# Nanobody design against a TipAS antibiotic-recognition domain protein

The target was a TipAS antibiotic-recognition domain-containing protein from Verrucomicrobiae.

Target sequence: MALFTNYDEWRSSITGVCRLELTRSYCEERRKALADESDPATGDFVRAYGPAYRDTVVSWFRQAGEEAVK

Starting nanobody, numbered sequentially: QVQLVESGGGLVRTGGSLRLSCAASGSIFIILTAKWYRQAPGLQREWIATIIDGGPIDYASSVEGRFTGSRENEETVYLYLNNLEPEDTAVYYCEVSDWFLRESYWGQGTQVTVSS

A model of the two together, with the target as the first chain:
Amino acid sequence: MALFTNYDEWRSSITGVCRLELTRSYCEERRKALADESDPATGDFVRAYGPAYRDTVVSWFRQAGEEAVK
Amino acid sequence: QVQLVESGGGLVRTGGSLRLSCAASGSIFIILTAKWYRQAPGLQREWIATIIDGGPIDYASSVEGRFTGSRENEETVYLYLNNLEPEDTAVYYCEVSDWFLRESYWGQGTQVTVSS
């Protein structure tokens, strides 16, 4: 999979392809999990894409959560 | 509905080769991690390979050097089985996961039988 290069590309892929709602609770939960070095799925993510991209996606989840309608 | 379909199994002689595939039927987002397992009758399921999208491929020591994983595209991964031996006889399963959906999916398995 090619890495997303910006927030809008990432967000539209998540909502369009995955048909996910980026609710506040979902975004917060995934942000915390992605920041958790002890989470095995996060470990796989970091091995696949590197820690810098992980931090970028953490910031994208934070932004999406702040934009979410309750 | 999302379903995984393993295929490519069959009967081969010792020293033979097979290519297993794991393909999504229906729409799933993107396979982040595909894992291959096998289970011989009466034994516990054994992990044999992990294929991480864009990342490394890890192998169990029992198959390293003989089995090769690869990713065809966003919906399909392969496991190439080379230099097969009778102890490789098992039902081979793949488990795929999508980190964003917090979901993993399993296939029905494909039988590999290696004769001496």

All structures here were models of the target with its binder, and the outcomes were predicted from them rather than measured.

## 1. F29P, I57T and F100G

With F29P in CDR1, I57T in CDR2 and F100G in CDR3, the variant underperformed the starting design in silico. Neither could be placed reliably on the target, so contacts could not explain the difference. The starting design remained the parent sequence.

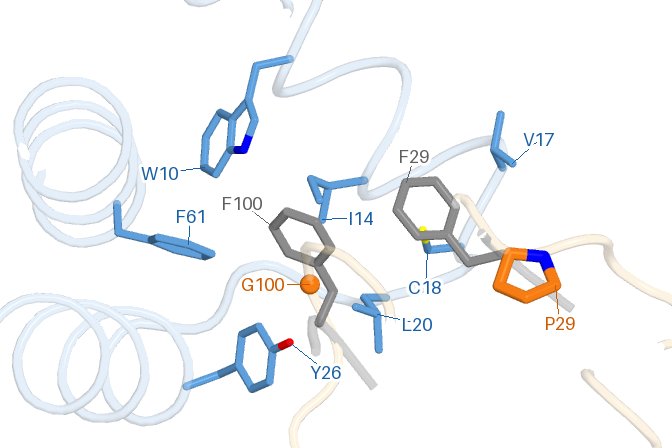
F100G and F29P are shown with target W10, I14, V17 and Y26, with old side chains gray, new ones orange and target residues blue. Each close-up shows one of several predicted models, with close polar atoms joined by dashes; only those that persist from model to model count as bonds in the text.

## 2. D53S and D58T

D53S and D58T, which replaced two CDR2 acids with small hydroxyl side chains, underperformed in silico. The binder's position was still uncertain, so the decline could not be traced to a contact. Both swaps were dropped.

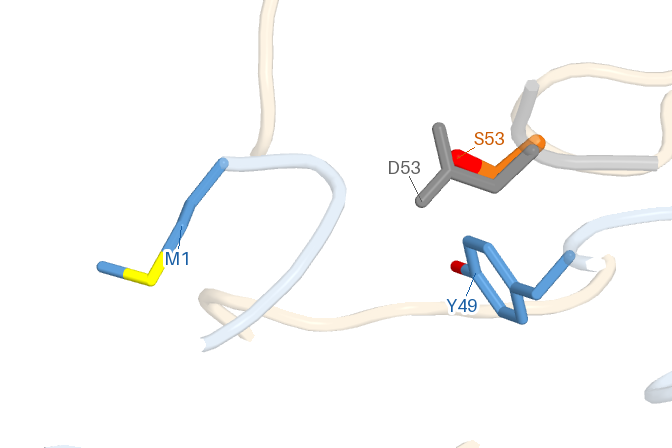
D53S is shown with target M1 and Y49.

## 3. L101G and R102K

The CDR3 swaps L101G and R102K performed about level with the parent sequence in silico. Removing a leucine side chain and exchanging one positive residue for another produced no dependable model of the complex, and the parent sequence stood.

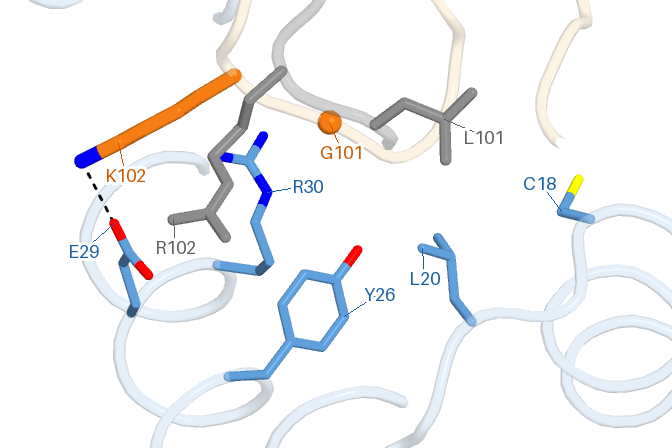
R102K and L101G appear with target L20, Y26, E29 and R30.

## 4. G54N and D98E

Combining G54N in CDR2 with D98E in CDR3 outperformed the parent sequence in silico, and both swaps were kept. The binder now took a defined position, though the new side chains hardly explained why. Its N54 only brushed target M1, A48 and Y49, while its E98 made no lasting contact.

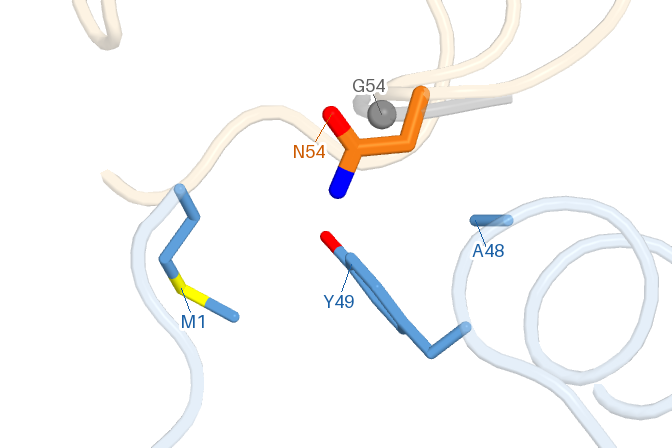
G54N is shown with target M1, A48 and Y49.

## 5. S97T, W99F and R102G

A CDR3 carrying S97T, W99F and R102G outperformed in silico, giving a new parent sequence. Binder W99 had rested against target R30, L34, A41, F45 and F61, whereas F99 met the largely aromatic patch of M1, F4, F45 and Y49. R102G gave up a salt bridge to target D39 but removed a positive charge beside target R30, possibly easing repulsion. Binder T97 grazed target A41.

Elsewhere, binder T33 gained a hydrogen bond to target D44, and binder F100 met target W10 while losing a backbone hydrogen bond to target Y26. No single swap could be credited.

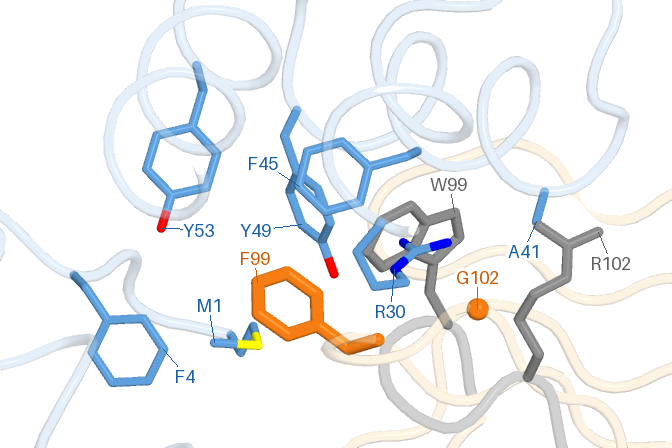
W99F and R102G are drawn with target M1, F4, R30, F45 and Y49.

## 6. D53L and F99S

D53L in CDR2 and F99S in CDR3 underperformed in silico and were discarded. Binder D53 had hydrogen-bonded to target Y49 and the backbone of target M1, which a leucine side chain cannot do. Binder S99 offered a backbone hydrogen bond to target Y49 in place of phenylalanine's broad packing. Either loss could have outweighed the gains, among them a salt bridge from binder K35 to target D44.

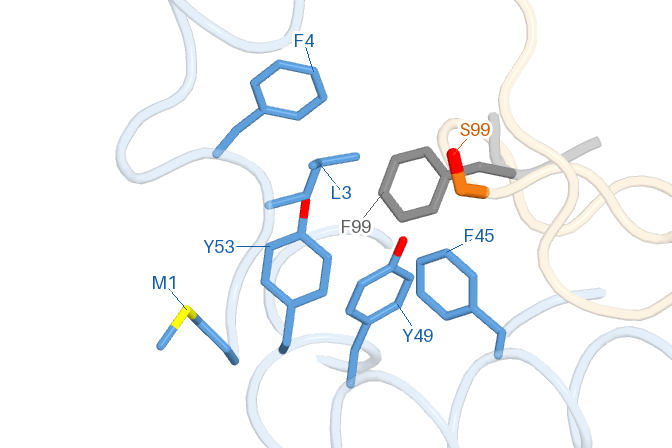
F99S appears with target M1, F4, F45 and Y49.

## 7. I28Q and L32F

The CDR1 pair I28Q and L32F underperformed by a wide margin in silico and was not kept. Binder L32 had nestled against target D44, F45 and Y49, while binder I28 had only skimmed target V17. The variant had no reliable placement. A rigid ring may have crowded position 32, although the polar swap at 28 could have contributed.

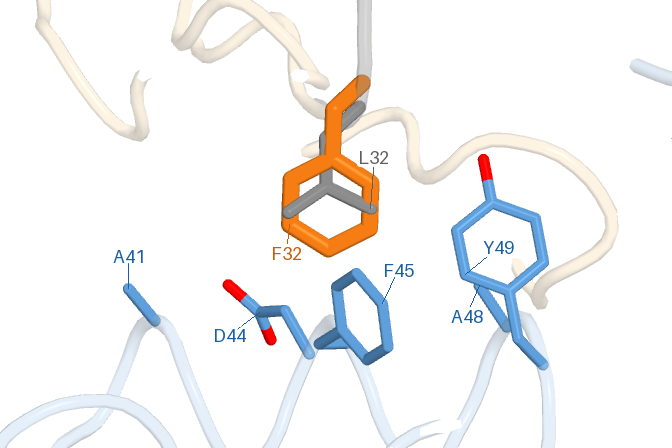
L32F is shown with target D44, F45, A48 and Y49.

## 8. I28W, L32I and F99E

Together, I28W, L32I and F99E underperformed in silico, leaving the parent sequence unchanged. In CDR1, W28 reached target V17 and C18, and I32 lay against target F45, A48 and Y49. In CDR3, E99 hydrogen-bonded to target Y49 but lost the packing with target F4 and F45, suggesting that a charge suited this greasy patch poorly. Hydrogen bonds from binder T33 to target D44 and from binder D53 to target M1 also disappeared.

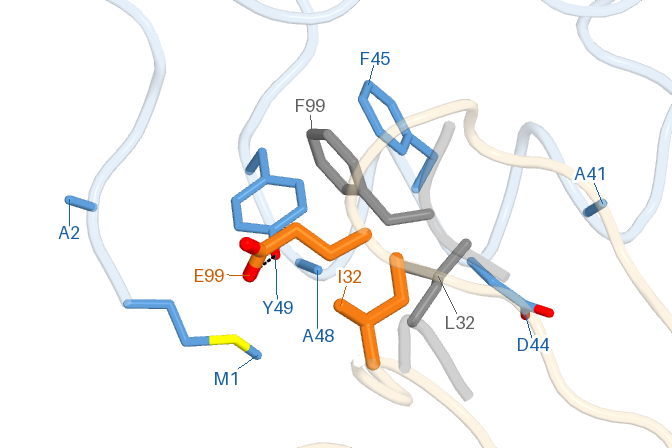
F99E and L32I are drawn with target M1, F45, A48 and Y49.

## 9. I28V and F100I

I28V in CDR1 and F100I in CDR3 underperformed heavily in silico and were dropped. Binder F100 had sat among target F4, W10, S13, I14 and C18, and after the swaps the complex could not be modeled with confidence. Both replacements were hydrophobic, so the size or flatness of the lost ring may have mattered, though I28V was not ruled out.

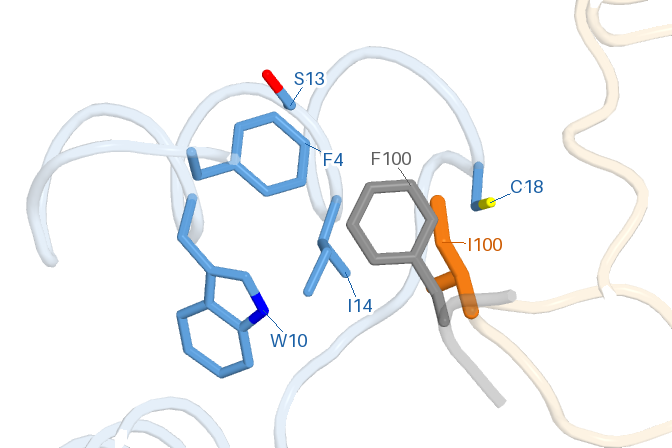
F100I appears with target F4, W10, S13, I14 and C18.

## 10. F100G and L101E

The neighboring CDR3 swaps F100G and L101E greatly underperformed in silico and were not retained. Glycine removed the ring at 100, and glutamate put a charge where binder L101 had leaned on target L20 and Y26. No dependable binding position remained, plausibly because the loop lost so much hydrophobic surface at once.

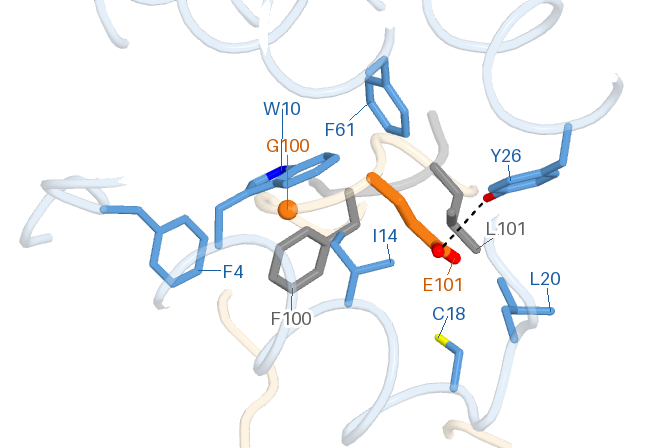
F100G and L101E are shown with target F4, W10, I14, L20 and Y26.

## 11. L32Y and I52N

With L32Y in CDR1 and I52N in CDR2, the variant underperformed sharply in silico and was set aside. Both original side chains had touched target D44, and the variant could not be placed reliably. This fitted the idea that position 32 had little room for a ring, but making position 52 polar was another possible cause.

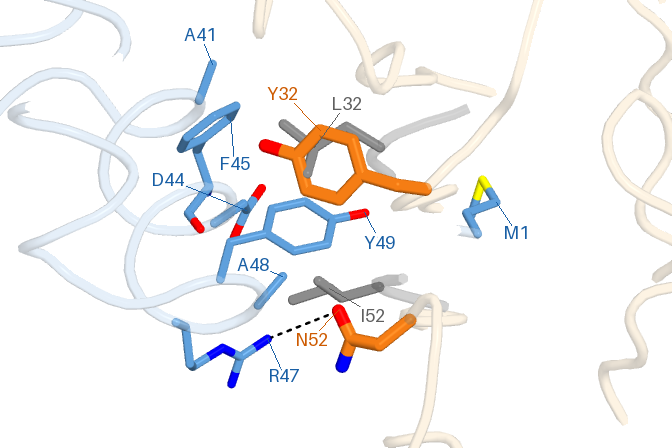
L32Y and I52N are drawn with target D44, F45, R47 and Y49.

## 12. L32M and L101D

L32M in CDR1 and L101D in CDR3 far outperformed the parent sequence in silico and were carried forward. The flexible M32 kept leucine's contacts with target D44, F45 and Y49. Binder D101 added a salt bridge to target R19 while retaining packing with target L20 and a backbone hydrogen bond to target R30.

Target R19 also gained a backbone hydrogen bond from binder I28 and packing from binder E98, although some CDR2 packing was lost. This network around the arginine was a plausible source of the gain, but the two swaps were not tested separately.

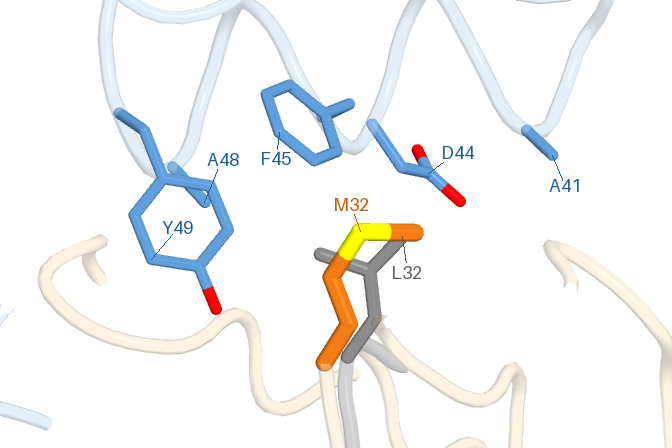
L32M is shown with target D44, F45, A48 and Y49.

## 13. T33K and D101I

T33K in CDR1 with D101I in CDR3 underperformed badly in silico, and neither was kept. Binder K33 replaced threonine's hydrogen bond to target D44 with a salt bridge. Binder I101 still touched target L20 but lost the links to target R19 and R30, and binder I28 also let go of that R19. The new charge pair apparently could not make up for these losses.

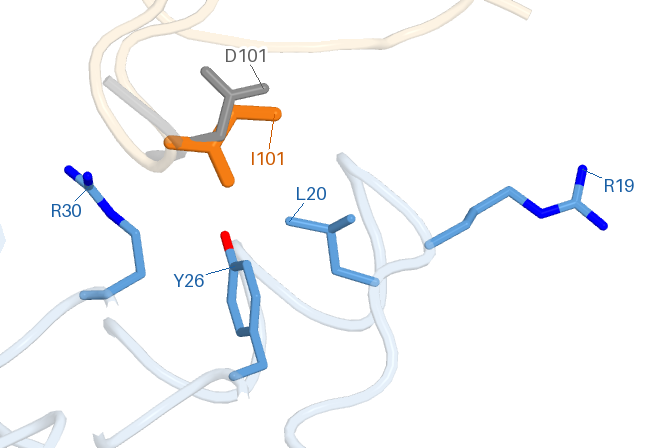
D101I appears with target R19, L20, Y26 and R30.

## 14. T33N, D58H and F100L

The variant with T33N, D58H and F100L, one swap per CDR, underperformed steeply in silico and was discarded. In the parent sequence, T33 had hydrogen-bonded to target D44, D58 had formed a salt bridge with target R47, and F100 had covered target F4, S13, I14 and V17. No trustworthy placement survived. The causes could not be separated, though the result again fitted a preference for phenylalanine at 100.

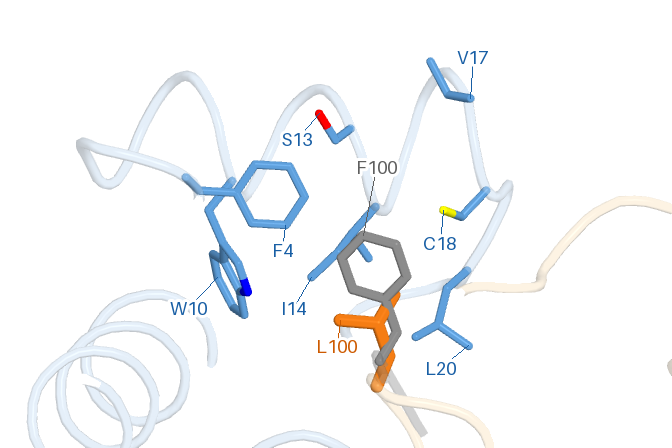
F100L is drawn with target F4, S13, I14 and V17.

## 15. T33I, I52E and D101N

Spread across the three CDRs, T33I, I52E and D101N strongly underperformed in silico and were dropped. The binder shifted on the target. Its E52 formed a salt bridge with target R47, but its I33 could not hydrogen-bond to target D44. Binder N101 gained a hydrogen bond to target Y26 and lost the salt bridge to target R19. Because asparagine resembles aspartate in shape, this hinted that charge mattered at 101, although the other swaps clouded the comparison.

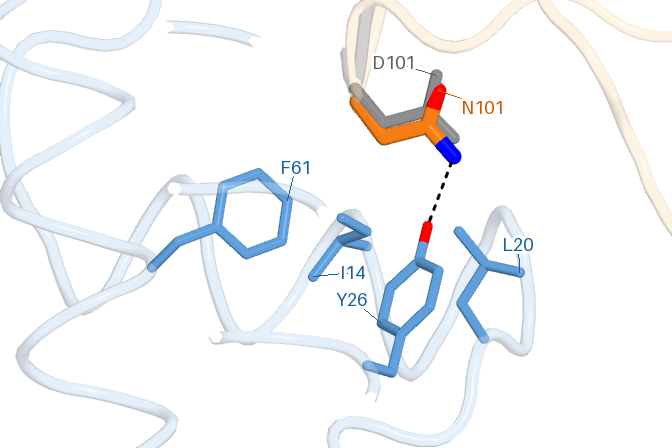
D101N is shown with target I14, L20, Y26 and F61, with the old binder overlaid on the new pose.

## 16. K35R and P56Q

K35R in CDR1 and P56Q in CDR2 outperformed in silico and entered the parent sequence. Binder K35 had made no persistent contact, whereas R35 formed a salt bridge with target D44, perhaps helped by arginine's longer reach. Position 56 only grazed target R47 before and after. Binder N54 gained a hydrogen bond to the backbone of target R47, while binder T33 lost its bond to target D44. The contacts pointed toward K35R without isolating its effect.

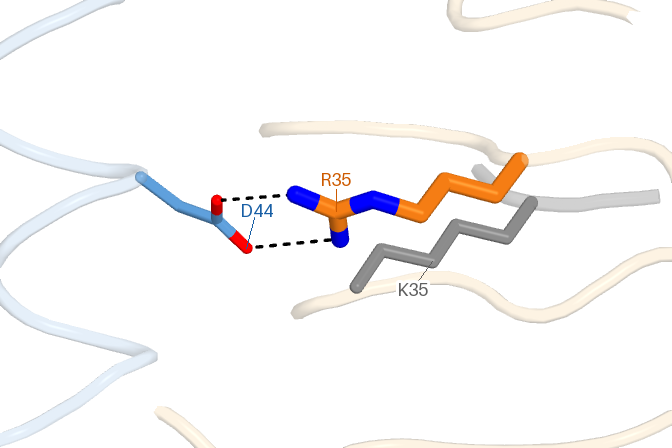
K35R appears with target D44.

## 17. F29N and Y105F

Pairing F29N in CDR1 with Y105F in CDR3 underperformed by a large margin in silico, so the parent sequence stayed. Without the tyrosine hydroxyl, binder F105 lost the hydrogen bond to target R19. Binder N29 lay against target C18, where phenylalanine had lightly touched target R19. Binder V2 and S27 also lost hold of that arginine, suggesting that the network around it had loosened.

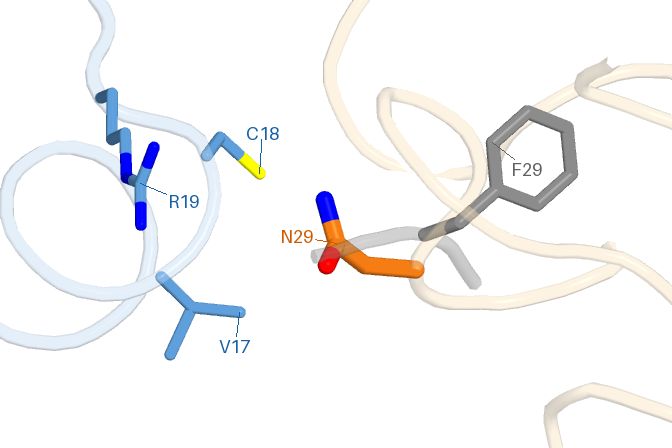
F29N is drawn with target V17, C18 and R19.

## 18. D53W and G102W

D53W in CDR2 and G102W in CDR3 severely underperformed in silico and were not kept. The first removed the acid that had hydrogen-bonded to target M1 and Y49, and the second added bulk where glycine had skirted target R30 and A41. Lost bonds or crowding may have been responsible, but the modeled complex was too uncertain to tell.

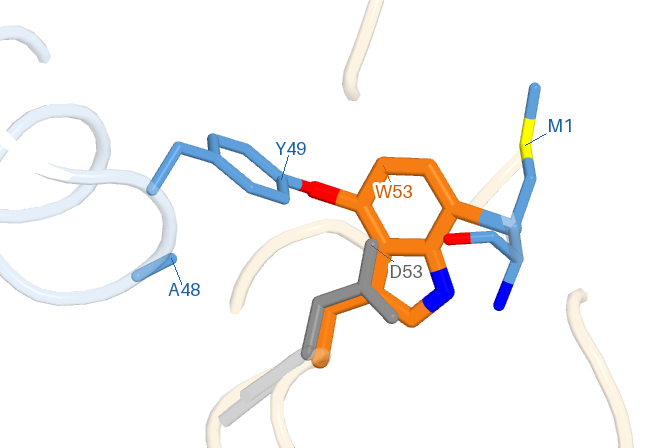
D53W is shown with target M1, A48 and Y49.

## The final design and what the predictions favored

Variant 16 was the best overall. It carried L32M, K35R, G54N, P56Q, S97T, D98E, W99F, L101D and R102G, had a confidently predicted interface, and far outperformed the starting design in silico.

Final sequence: QVQLVESGGGLVRTGGSLRLSCAASGSIFIIMTARWYRQAPGLQREWIATIIDNGQIDYASSVEGRFTGSRENEETVYLYLNNLEPEDTAVYYCEVTEFFDGESYWGQGTQVTVSS

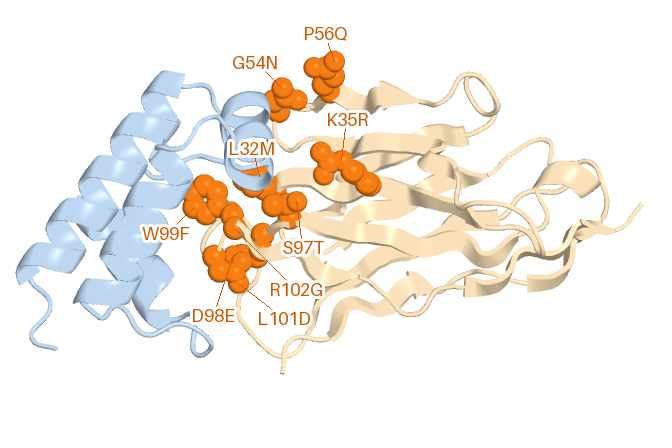
The whole final complex is shown with the target pale blue, the binder pale orange and side chains that differ from the start as orange spheres.

The predictions favored a hydrophobic center built on two CDR3 phenylalanines. Binder F99 lay against target M1, F4, F45, Y49 and Y53, and binder F100 against target F4, S13, I14 and V17. A nonaromatic methionine or leucine at binder position 32 added packing on target F45 and Y49.

Around that center, they favored polar partners for the target's charges. Target R19 drew salt bridges from binder E98 and D101, and hydrogen bonds from binder S27, Y105 and the I28 backbone. Target D44 paired with binder R35 and T97, and target R47 with binder D58, beside packing from binder I52. Binder D53 supplied hydrogen bonds to target M1 and Y49.

The predictions disfavored variants with a ring at binder position 32, serine or glutamate at 99, a smaller residue at 100, tryptophans at 53 and 102, or loss of the D53 acid, the D101 charge or the Y105 hydroxyl. These preferences were inferred from combined swaps. New salt bridges did not rescue variants that gave up the aromatic packing or the network around target R19.